Mutating a nanobody against Neisseria RodA

The target is the rod shape-determining protein RodA from Neisseria, possibly a single domain of it: MKITENHIDEATSFFSSSQGILHIGEQTYSEPICWQDGKVSIIPQTTIEELNEQIFISAIETAENRPEVIIIGTGAKQKFLHPKIAAALSAYGIGFECMNTASACRTLVLLQGEGRNTWAWLWP

The starting binder is a nanobody, numbered sequentially rather than by an antibody scheme: QVQLVESGGGLVQAGGSLRLSCTASGRTSSLLSMAWFRQAPGKEREFLATVLWSDGTTYYMDSVKGRFTISRDKGKNTVYLQMDSLKPEDTAVYYCTARFPDDPGKKYWGQGTQVTVSS

Computed backbone of the complex, before any changes:
């Protein structure tokens, strides 16, 4: 008998994405969000094409903690971001992974289960 | 034991300029980055700007972009903050910080230097 059913099922996962709606815990979001240190915030003034390394470096310098990895969910389809972002984060020893949002949510569930300190920027 | 020694603070009239400097010592390894923060009375500490040590790339908060310039002298392990067009709102204690590649999450802090901008 399983004590809990912990297969990655997006309907019951802490992070999931379906049809332009993000599910994080018991909350839903139809706008882009940042997940950092256990909190969700709405991303101001941003399309994914506006991302640059300054946004991430500023977040790192402002925060008291550093993540091990930053995950980007680019919406329904994967988009590519400027390679300077990954290079800048690598200088801080921070991994950078970019994928479609459904995949990003699955990755976040796995990383949280491993106890990894992870930040995310997610476009629905 | 890393030590950060700030200098260049003081009293200046609005519209004036100051140049802060901060030298990191106590390690032989190269820096990852140095940054400036400030804390005004009754406010939380605020990140201002950072410079990456390897290539000199800089990042600024919008509140100071265009007025403040961060730079470094790699050979002296020194970071500078040139502050122009100063306003009374810039009055704060200014702190430098440093990060090193072996523990990039750890920030080392200076003691702070007071900047006072009179109207």
């Amino acid at each position: 008998m399983k004590i809990t059913e912990n297969h990655i099922d997006e309907a019951t996962s802490f992070f999931s994405s379906s049809q332009g709606i993000l599910h994080i815990g018991e909350q839903t979001y139809s706008e882009p969000i940042c997940w950092q240190d256990g909190k969700v915030s709405i991303i101001p003034q941003t399309t994914i094409e506006e991302l640059n390394e300054q946004i991430f470096i500023s977040a790192i310098e402002t925060a008291e903690n550093r993540p091990e990895v930053i995950i980007i969910g680019t919406g329904a389809k994967q988009k590519f971001l400027h390679p300077k972002i990954a290079a800048a984060l690598s200088a801080y020893g921070i991994g950078f992974e970019c994928m479609n949002t459904a995949s990003a949510c699955r990755t976040l569930v796995l990383l949280q289960g491993e106890g990894r300190n992870t930040w995310a920027w997610l476009w629905p | 034991q890393v030590q950060l020694v700030e200098s260049g603070g003081g009293l200046v009239q609005a519209g004036g300029s100051l140049r802060l400097s901060c030298t990191a010592s106590g390690r032989t390894s190269s820096l990852l980055s140095m940054a400036w923060f400030r804390q005004a009375p009754g406010k939380e500490r605020e990140f201002l700007a950072t410079v990456l040590w390897s290539d000199g790339t800089t990042y600024y908060m919008d509140s100071v972009k265009g007025r403040f310039t961060i730079s470094r002298d790699k050979g002296k392990n020194t970071v500078y903050l040139q502050m122009d067009s100063l306003k009374p709102e810039d009055t704060a204690v200014y702190y430098c910080t440093a990060r090193f590649p072996d523990d990039p999450g750890k920030k080392y802090w200076g003691q702070g230097t007071q900047v006072t901008v009179s109207s």

All structures and effects on binding are computed, not measured.

The first round changes the binder by L32Y+G105A, and predicted binding declines. In CDR1, Leu32 only grazes target Ala91, whereas tyrosine hydrogen-bonds to the backbone of target Ala91 and Tyr92 and rests against the latter. In CDR3, alanine turns a glancing contact with target Arg66 into packing. These added contacts do not explain the decline, and the starting design stays.

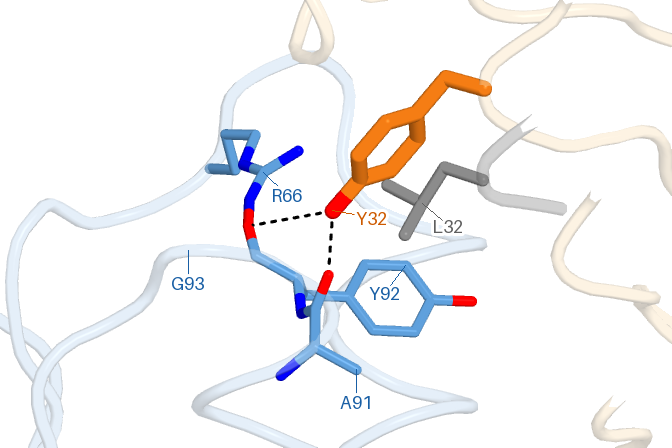
L32Y near target Ala91 and Tyr92, with the old side chain gray, the new one orange and target residues blue. Dashes in these pictures mark polar contacts in a single prediction; a bond that most other predictions lack is treated as absent in the text.

For L52I+G105A, the predicted verdict is favorable. Ile52 in CDR2 lies against target Tyr92 as leucine did, and the new methyl group of Ala105 again meets target Arg66. Elsewhere, binder Ser33 gains a hydrogen bond to target Tyr92 and binder Lys107 a salt bridge to target Glu61, although binder Arg99 comes near the like charge of Arg66. Neither mutation can be credited alone, and both are carried forward.

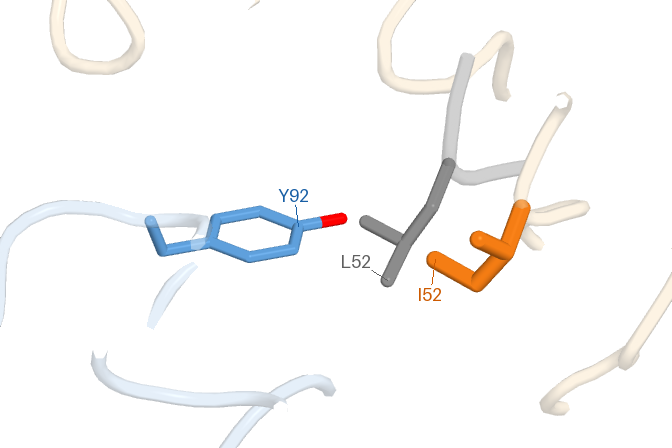
L52I beside target Tyr92.

What L32S produces in the next round is weaker predicted binding. Serine trades leucine's packing on target Ala91 for a hydrogen bond to that residue's backbone, while binder Ser33 loses its bond to target Tyr92. The new bond apparently does not repay these losses, so leucine stays.

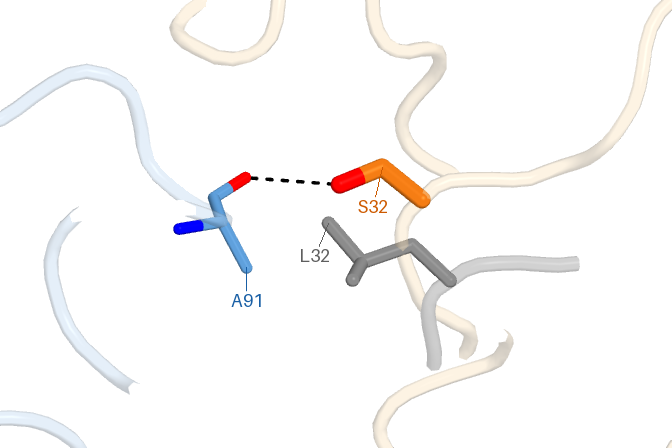
L32S beside target Ala91.

Relative to the best design so far, S33I+K107N is predicted to strongly disfavor complex formation. The variant cannot be placed reliably on the target. Isoleucine lacks the hydroxyl that Ser33 offers target Tyr92, and asparagine lacks the charge that pairs Lys107 with target Glu61, so either loss could be responsible.

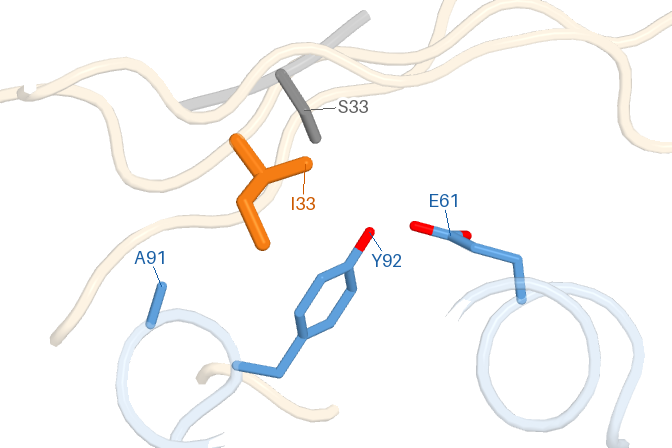
S33I with target Glu61, Ala91 and Tyr92.

The binder next receives I52V+P104D, and the computed outcome is a decline. The smaller Val52 still touches target Tyr92. In CDR3, Pro104 rests on that tyrosine too, but aspartate instead lies against target Asn65 and forms a backbone-to-backbone hydrogen bond with target Arg66. The binder shifts, gaining a bond from its Thr50 to target Glu61 but losing the Ser33 hydrogen bond and Lys107 salt bridge, which may be the costlier side of the exchange.

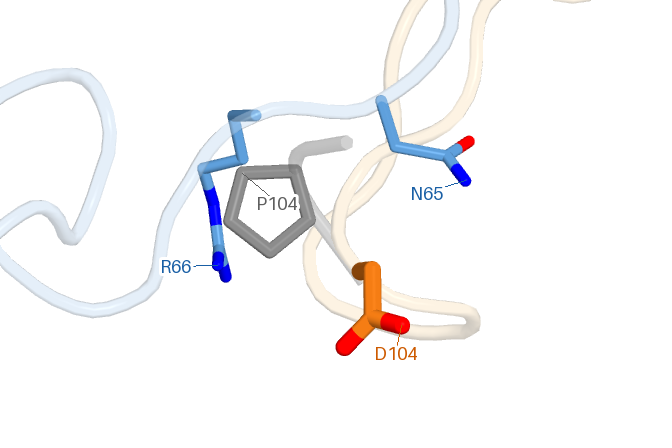
P104D with target Asn65 and Arg66, the old binder overlaid on the new pose.

Looking at L32N+R99I, the predicted verdict is strongly unfavorable. Asn32 replaces packing on target Ala91 with a hydrogen bond to its backbone, and binder Ser33 again lets go of target Tyr92. In CDR3, Ile99 packs against target Arg66 and Tyr92 and removes the close approach of positive charges, but gives up the salt bridge to target Glu61. That bridge plausibly outweighs the repulsion, though the mutation at 32 may share the blame.

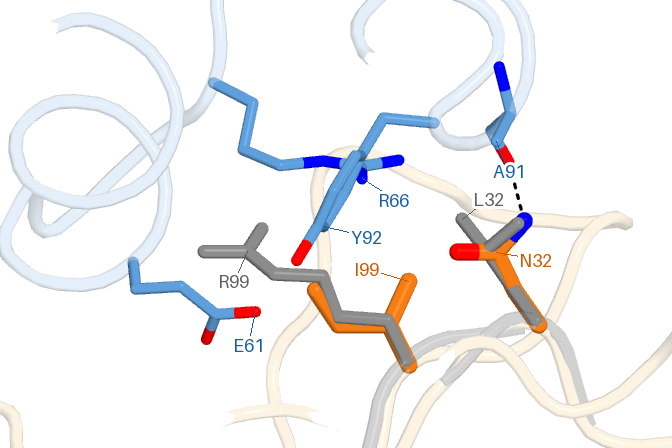
R99I and L32N with target Glu61, Arg66, Ala91 and Tyr92, the old binder overlaid on the new pose.

T58Y+P104S yields weaker modelled binding. Position 58 in CDR2 makes no lasting contact with either side chain. Ser104 exchanges proline's packing on target Tyr92 for a backbone hydrogen bond to target Arg66. The binder shifts, making framework contacts with target Ile57 and Thr62, while its Leu32 leaves target Ala91 and its Ser33 loses the bond to Tyr92. A looser hold on that patch may explain the result.

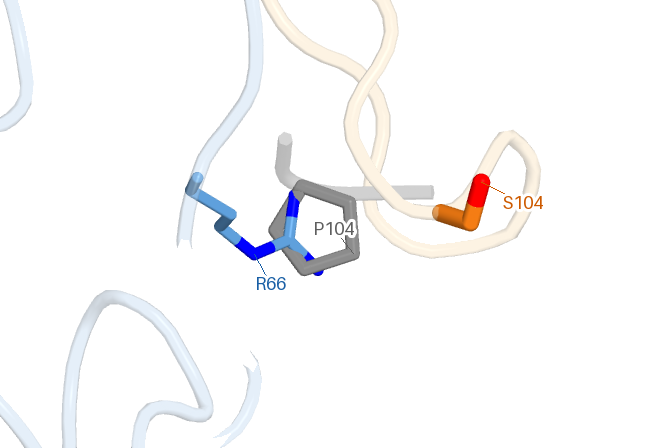
P104S beside target Arg66, the old binder overlaid on the new pose.

Against the best design so far, Y59V is predicted to favor complex formation. Tyr59 in CDR2 hydrogen-bonds to target Glu53 and lies along Glu53, Gln54 and Ile57, whereas valine covers target Gln54, Ile57 and Ser58. Binder Tyr60 loses a backbone bond to Gln54, but binder Leu32 now reaches target Tyr92 and binder Ile52 reaches Ile57. A compact hydrophobic side chain probably lets the binder settle better against this helix. Val59 is kept.

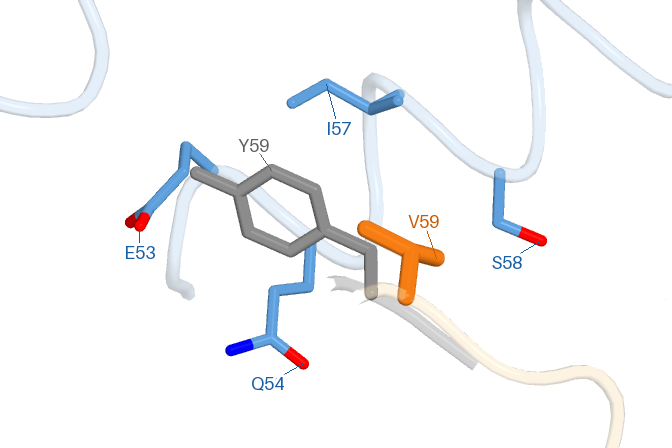
Y59V with target Glu53, Gln54, Ile57 and Ser58.

The following round introduces R99M+P104W, and predicted binding declines sharply, with no dependable bound structure. Methionine cannot reproduce the salt bridge from Arg99 to target Glu61, and tryptophan puts a bulky ring where Pro104 meets target Tyr92. Lost charge and crowding are both plausible causes.

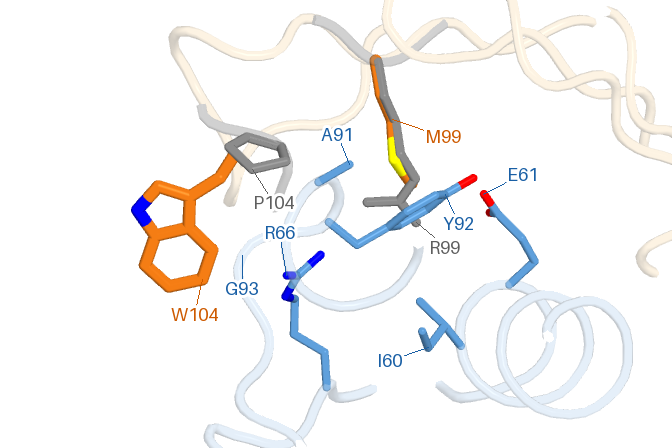
P104W and R99M overlaid on the earlier design's pose, with target Glu61, Arg66 and Tyr92.

For T50E, the computed verdict is strongly unfavorable. Thr50 in CDR2 sits just within reach of target Ile57, Glu61 and Tyr92. No trustworthy arrangement emerges for the variant, but a longer, negatively charged side chain would probably crowd this space and repel Glu61.

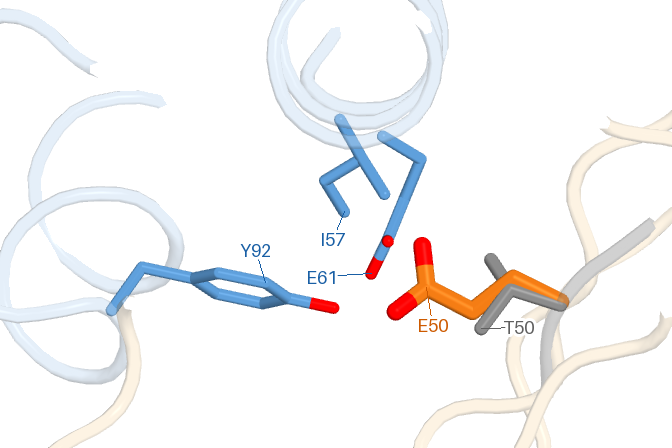
T50E overlaid on the earlier design's pose, with target Ile57, Glu61 and Tyr92.

What T58A+R99Y produces is much weaker predicted binding, with the binder's placement left uncertain. Thr58 only brushes target Gln54, while Arg99 pairs with target Glu61 and leans on target Tyr92. Losing the arginine is the likelier cause, consistent with its other replacements, although none is made alone.

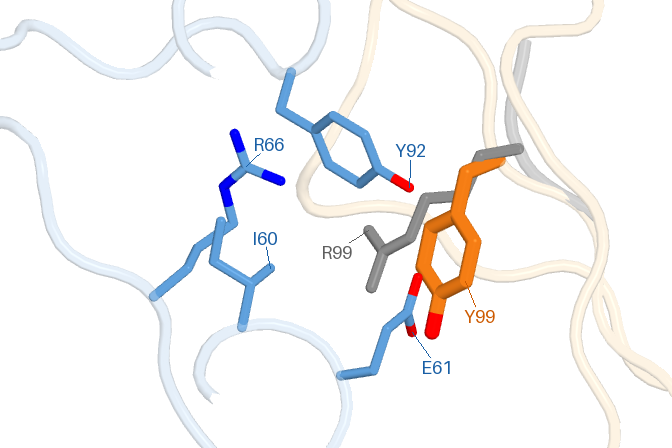
R99Y overlaid on the earlier design's pose, with target Glu61, Arg66 and Tyr92.

Compared with the best design so far, A105L is expected to disfavor the complex greatly. Leucine contacts target Arg66 just as alanine does, yet binder Ser33 loses its hydrogen bond to target Tyr92. Extra bulk may disturb the binder's seating, but the contacts hardly account for so large an effect.

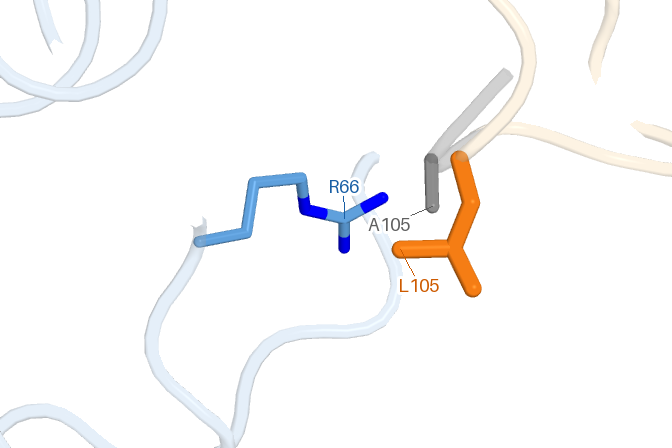
A105L beside target Arg66.

The binder is then given L32S+S33T, and the predicted outcome is an improvement. Ser32 swaps packing on target Ala91 and Tyr92 for a hydrogen bond to the Ala91 backbone. Thr33, with its extra methyl group, takes over that packing in place of serine's hydrogen bond, and binder Thr50 now bonds to Tyr92. Since L32S alone is unfavorable in an earlier design, threonine seems to supply what the loss of leucine takes away. Both mutations are carried forward.

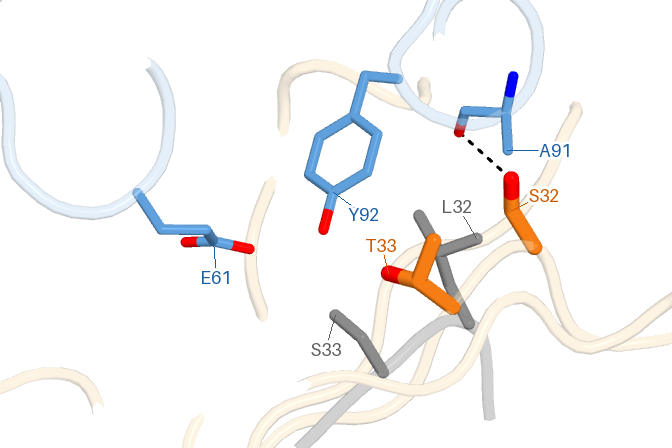
S33T and L32S with target Glu61, Ala91 and Tyr92.

Looking at D55S+A105D, the modelled verdict is unfavorable. Asp105 forms a salt bridge with target Arg66 where alanine simply packs, and Ser55 in CDR2 loses aspartate's faint contact with target Lys84. Binder Thr33 and Thr57 also stop packing against target Ala91 and Lys84, respectively. The ion pair, which must pay for shedding water, may be worth less than the lost packing.

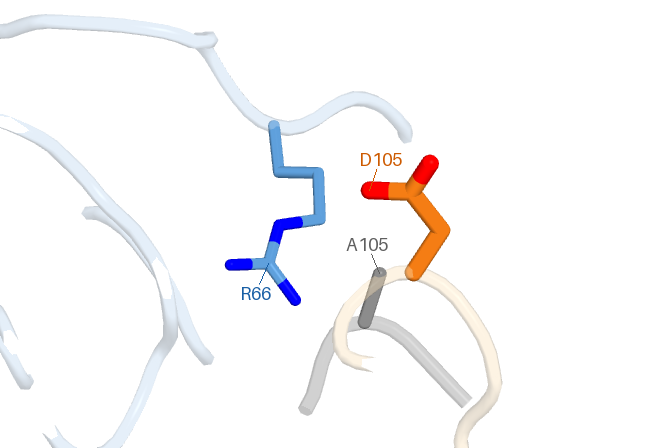
A105D beside target Arg66.

S32N+V59T gives much weaker predicted binding. Asn32 scarcely reaches target Ala91, losing serine's hydrogen bond, and binder Thr33 also comes away from that residue. Thr59 retains valine's contacts with target Gln54 and Ile57 but brings a hydroxyl to a partly hydrophobic surface. Either mutation could be costly, and new framework contacts with target Ser58 and Glu61 apparently do not compensate.

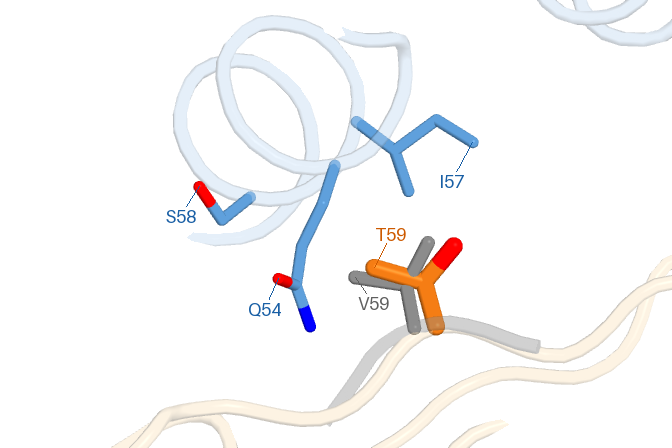
V59T with target Gln54, Ile57 and Ser58.

Relative to the best design so far, D55E+T58Y is predicted to disfavor complex formation. Although longer than aspartate, Glu55 does not keep even the slight contact with target Lys84. Binder Thr58 by now makes a backbone hydrogen bond to target Gln54, which disappears with tyrosine. The larger side chains may reposition this stretch of CDR2.

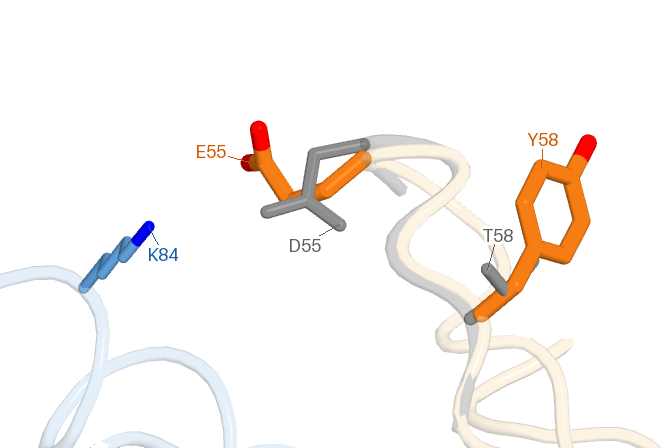
D55E and T58Y with target Lys84.

Another round applies I52M+V59L, and computed binding declines steeply. Ile52 sits against target Ala88 and Ala91, whereas methionine contacts target Ile57 and Tyr92, and binder Thr33 loses Ala91 as well. Leu59 touches target Gln54 and Ile57 as valine does. Both mutations remove a β-branched side chain, so shape may matter here beyond hydrophobicity.

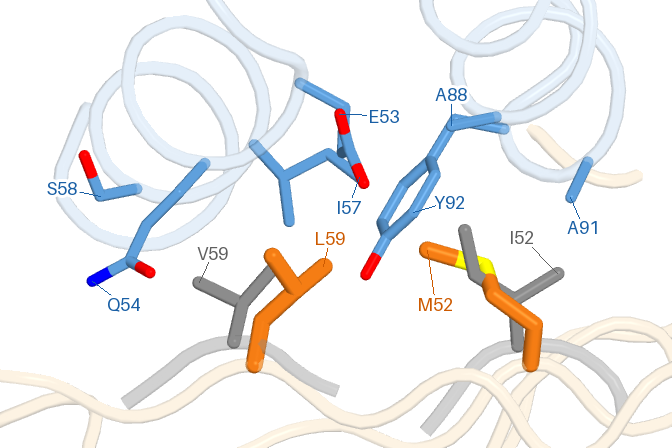
I52M and V59L with target Gln54, Ile57, Ala88, Ala91 and Tyr92.

For T33Y+P104H, the predicted verdict is unfavorable. Tyr33 keeps threonine's contact with target Tyr92 but not with target Ala91. His104 preserves proline's packing on target Tyr92 and Gly93 and adds a hydrogen bond to the Ala91 backbone, while binder Ser32 loses its own. Packing on target Thr62 and Lys84 also disappears, suggesting that the larger rings unsettle the wider fit.

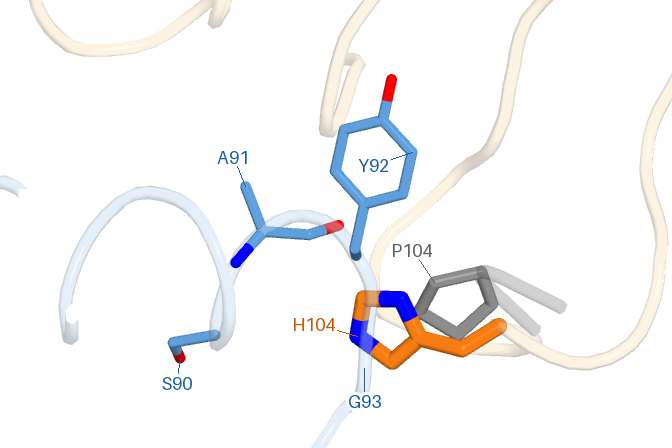
P104H with target Ala91, Tyr92 and Gly93.

The best design overall carries L32S+S33T+L52I+Y59V+G105A, has a confidently modelled interface, and is predicted to bind far better than the starting nanobody: QVQLVESGGGLVQAGGSLRLSCTASGRTSSLSTMAWFRQAPGKEREFLATVIWSDGTTVYMDSVKGRFTISRDKGKNTVYLQMDSLKPEDTAVYYCTARFPDDPAKKYWGQGTQVTVSS

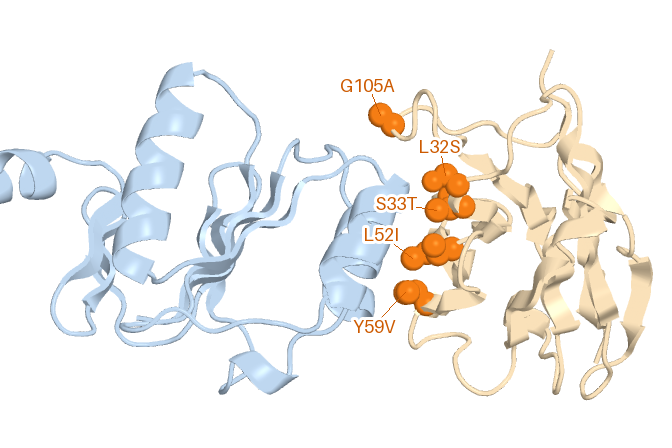
The whole final complex, with the target pale blue, the binder pale orange and side chains that differ from the start as orange spheres.

The predictions favor a binder that offers positive charge to target Glu61, through Arg99 and Lys107, and compact side chains to the surrounding helical surface. Around target Ala88, Ala91 and Tyr92, they favor hydrogen bonds from binder Ser32 and Thr50 and packing from Thr33, Ile52 and Pro104, with Ser32 succeeding only alongside Thr33. Target Gln54 and Ile57 suit a small hydrophobic valine at binder position 59, and target Arg66 suits alanine at 105. Binder Thr57 and Thr58 add hydrogen bonds, while framework Phe47 and Met61 cover target Thr62.

The predictions argue most directly against glutamate at binder position 50 and leucine at 105. On the less certain evidence of paired mutations, they also discourage replacing Arg99, Pro104 or Lys107, and accepting a new hydrogen bond or salt bridge at the price of packing that no neighbor restores.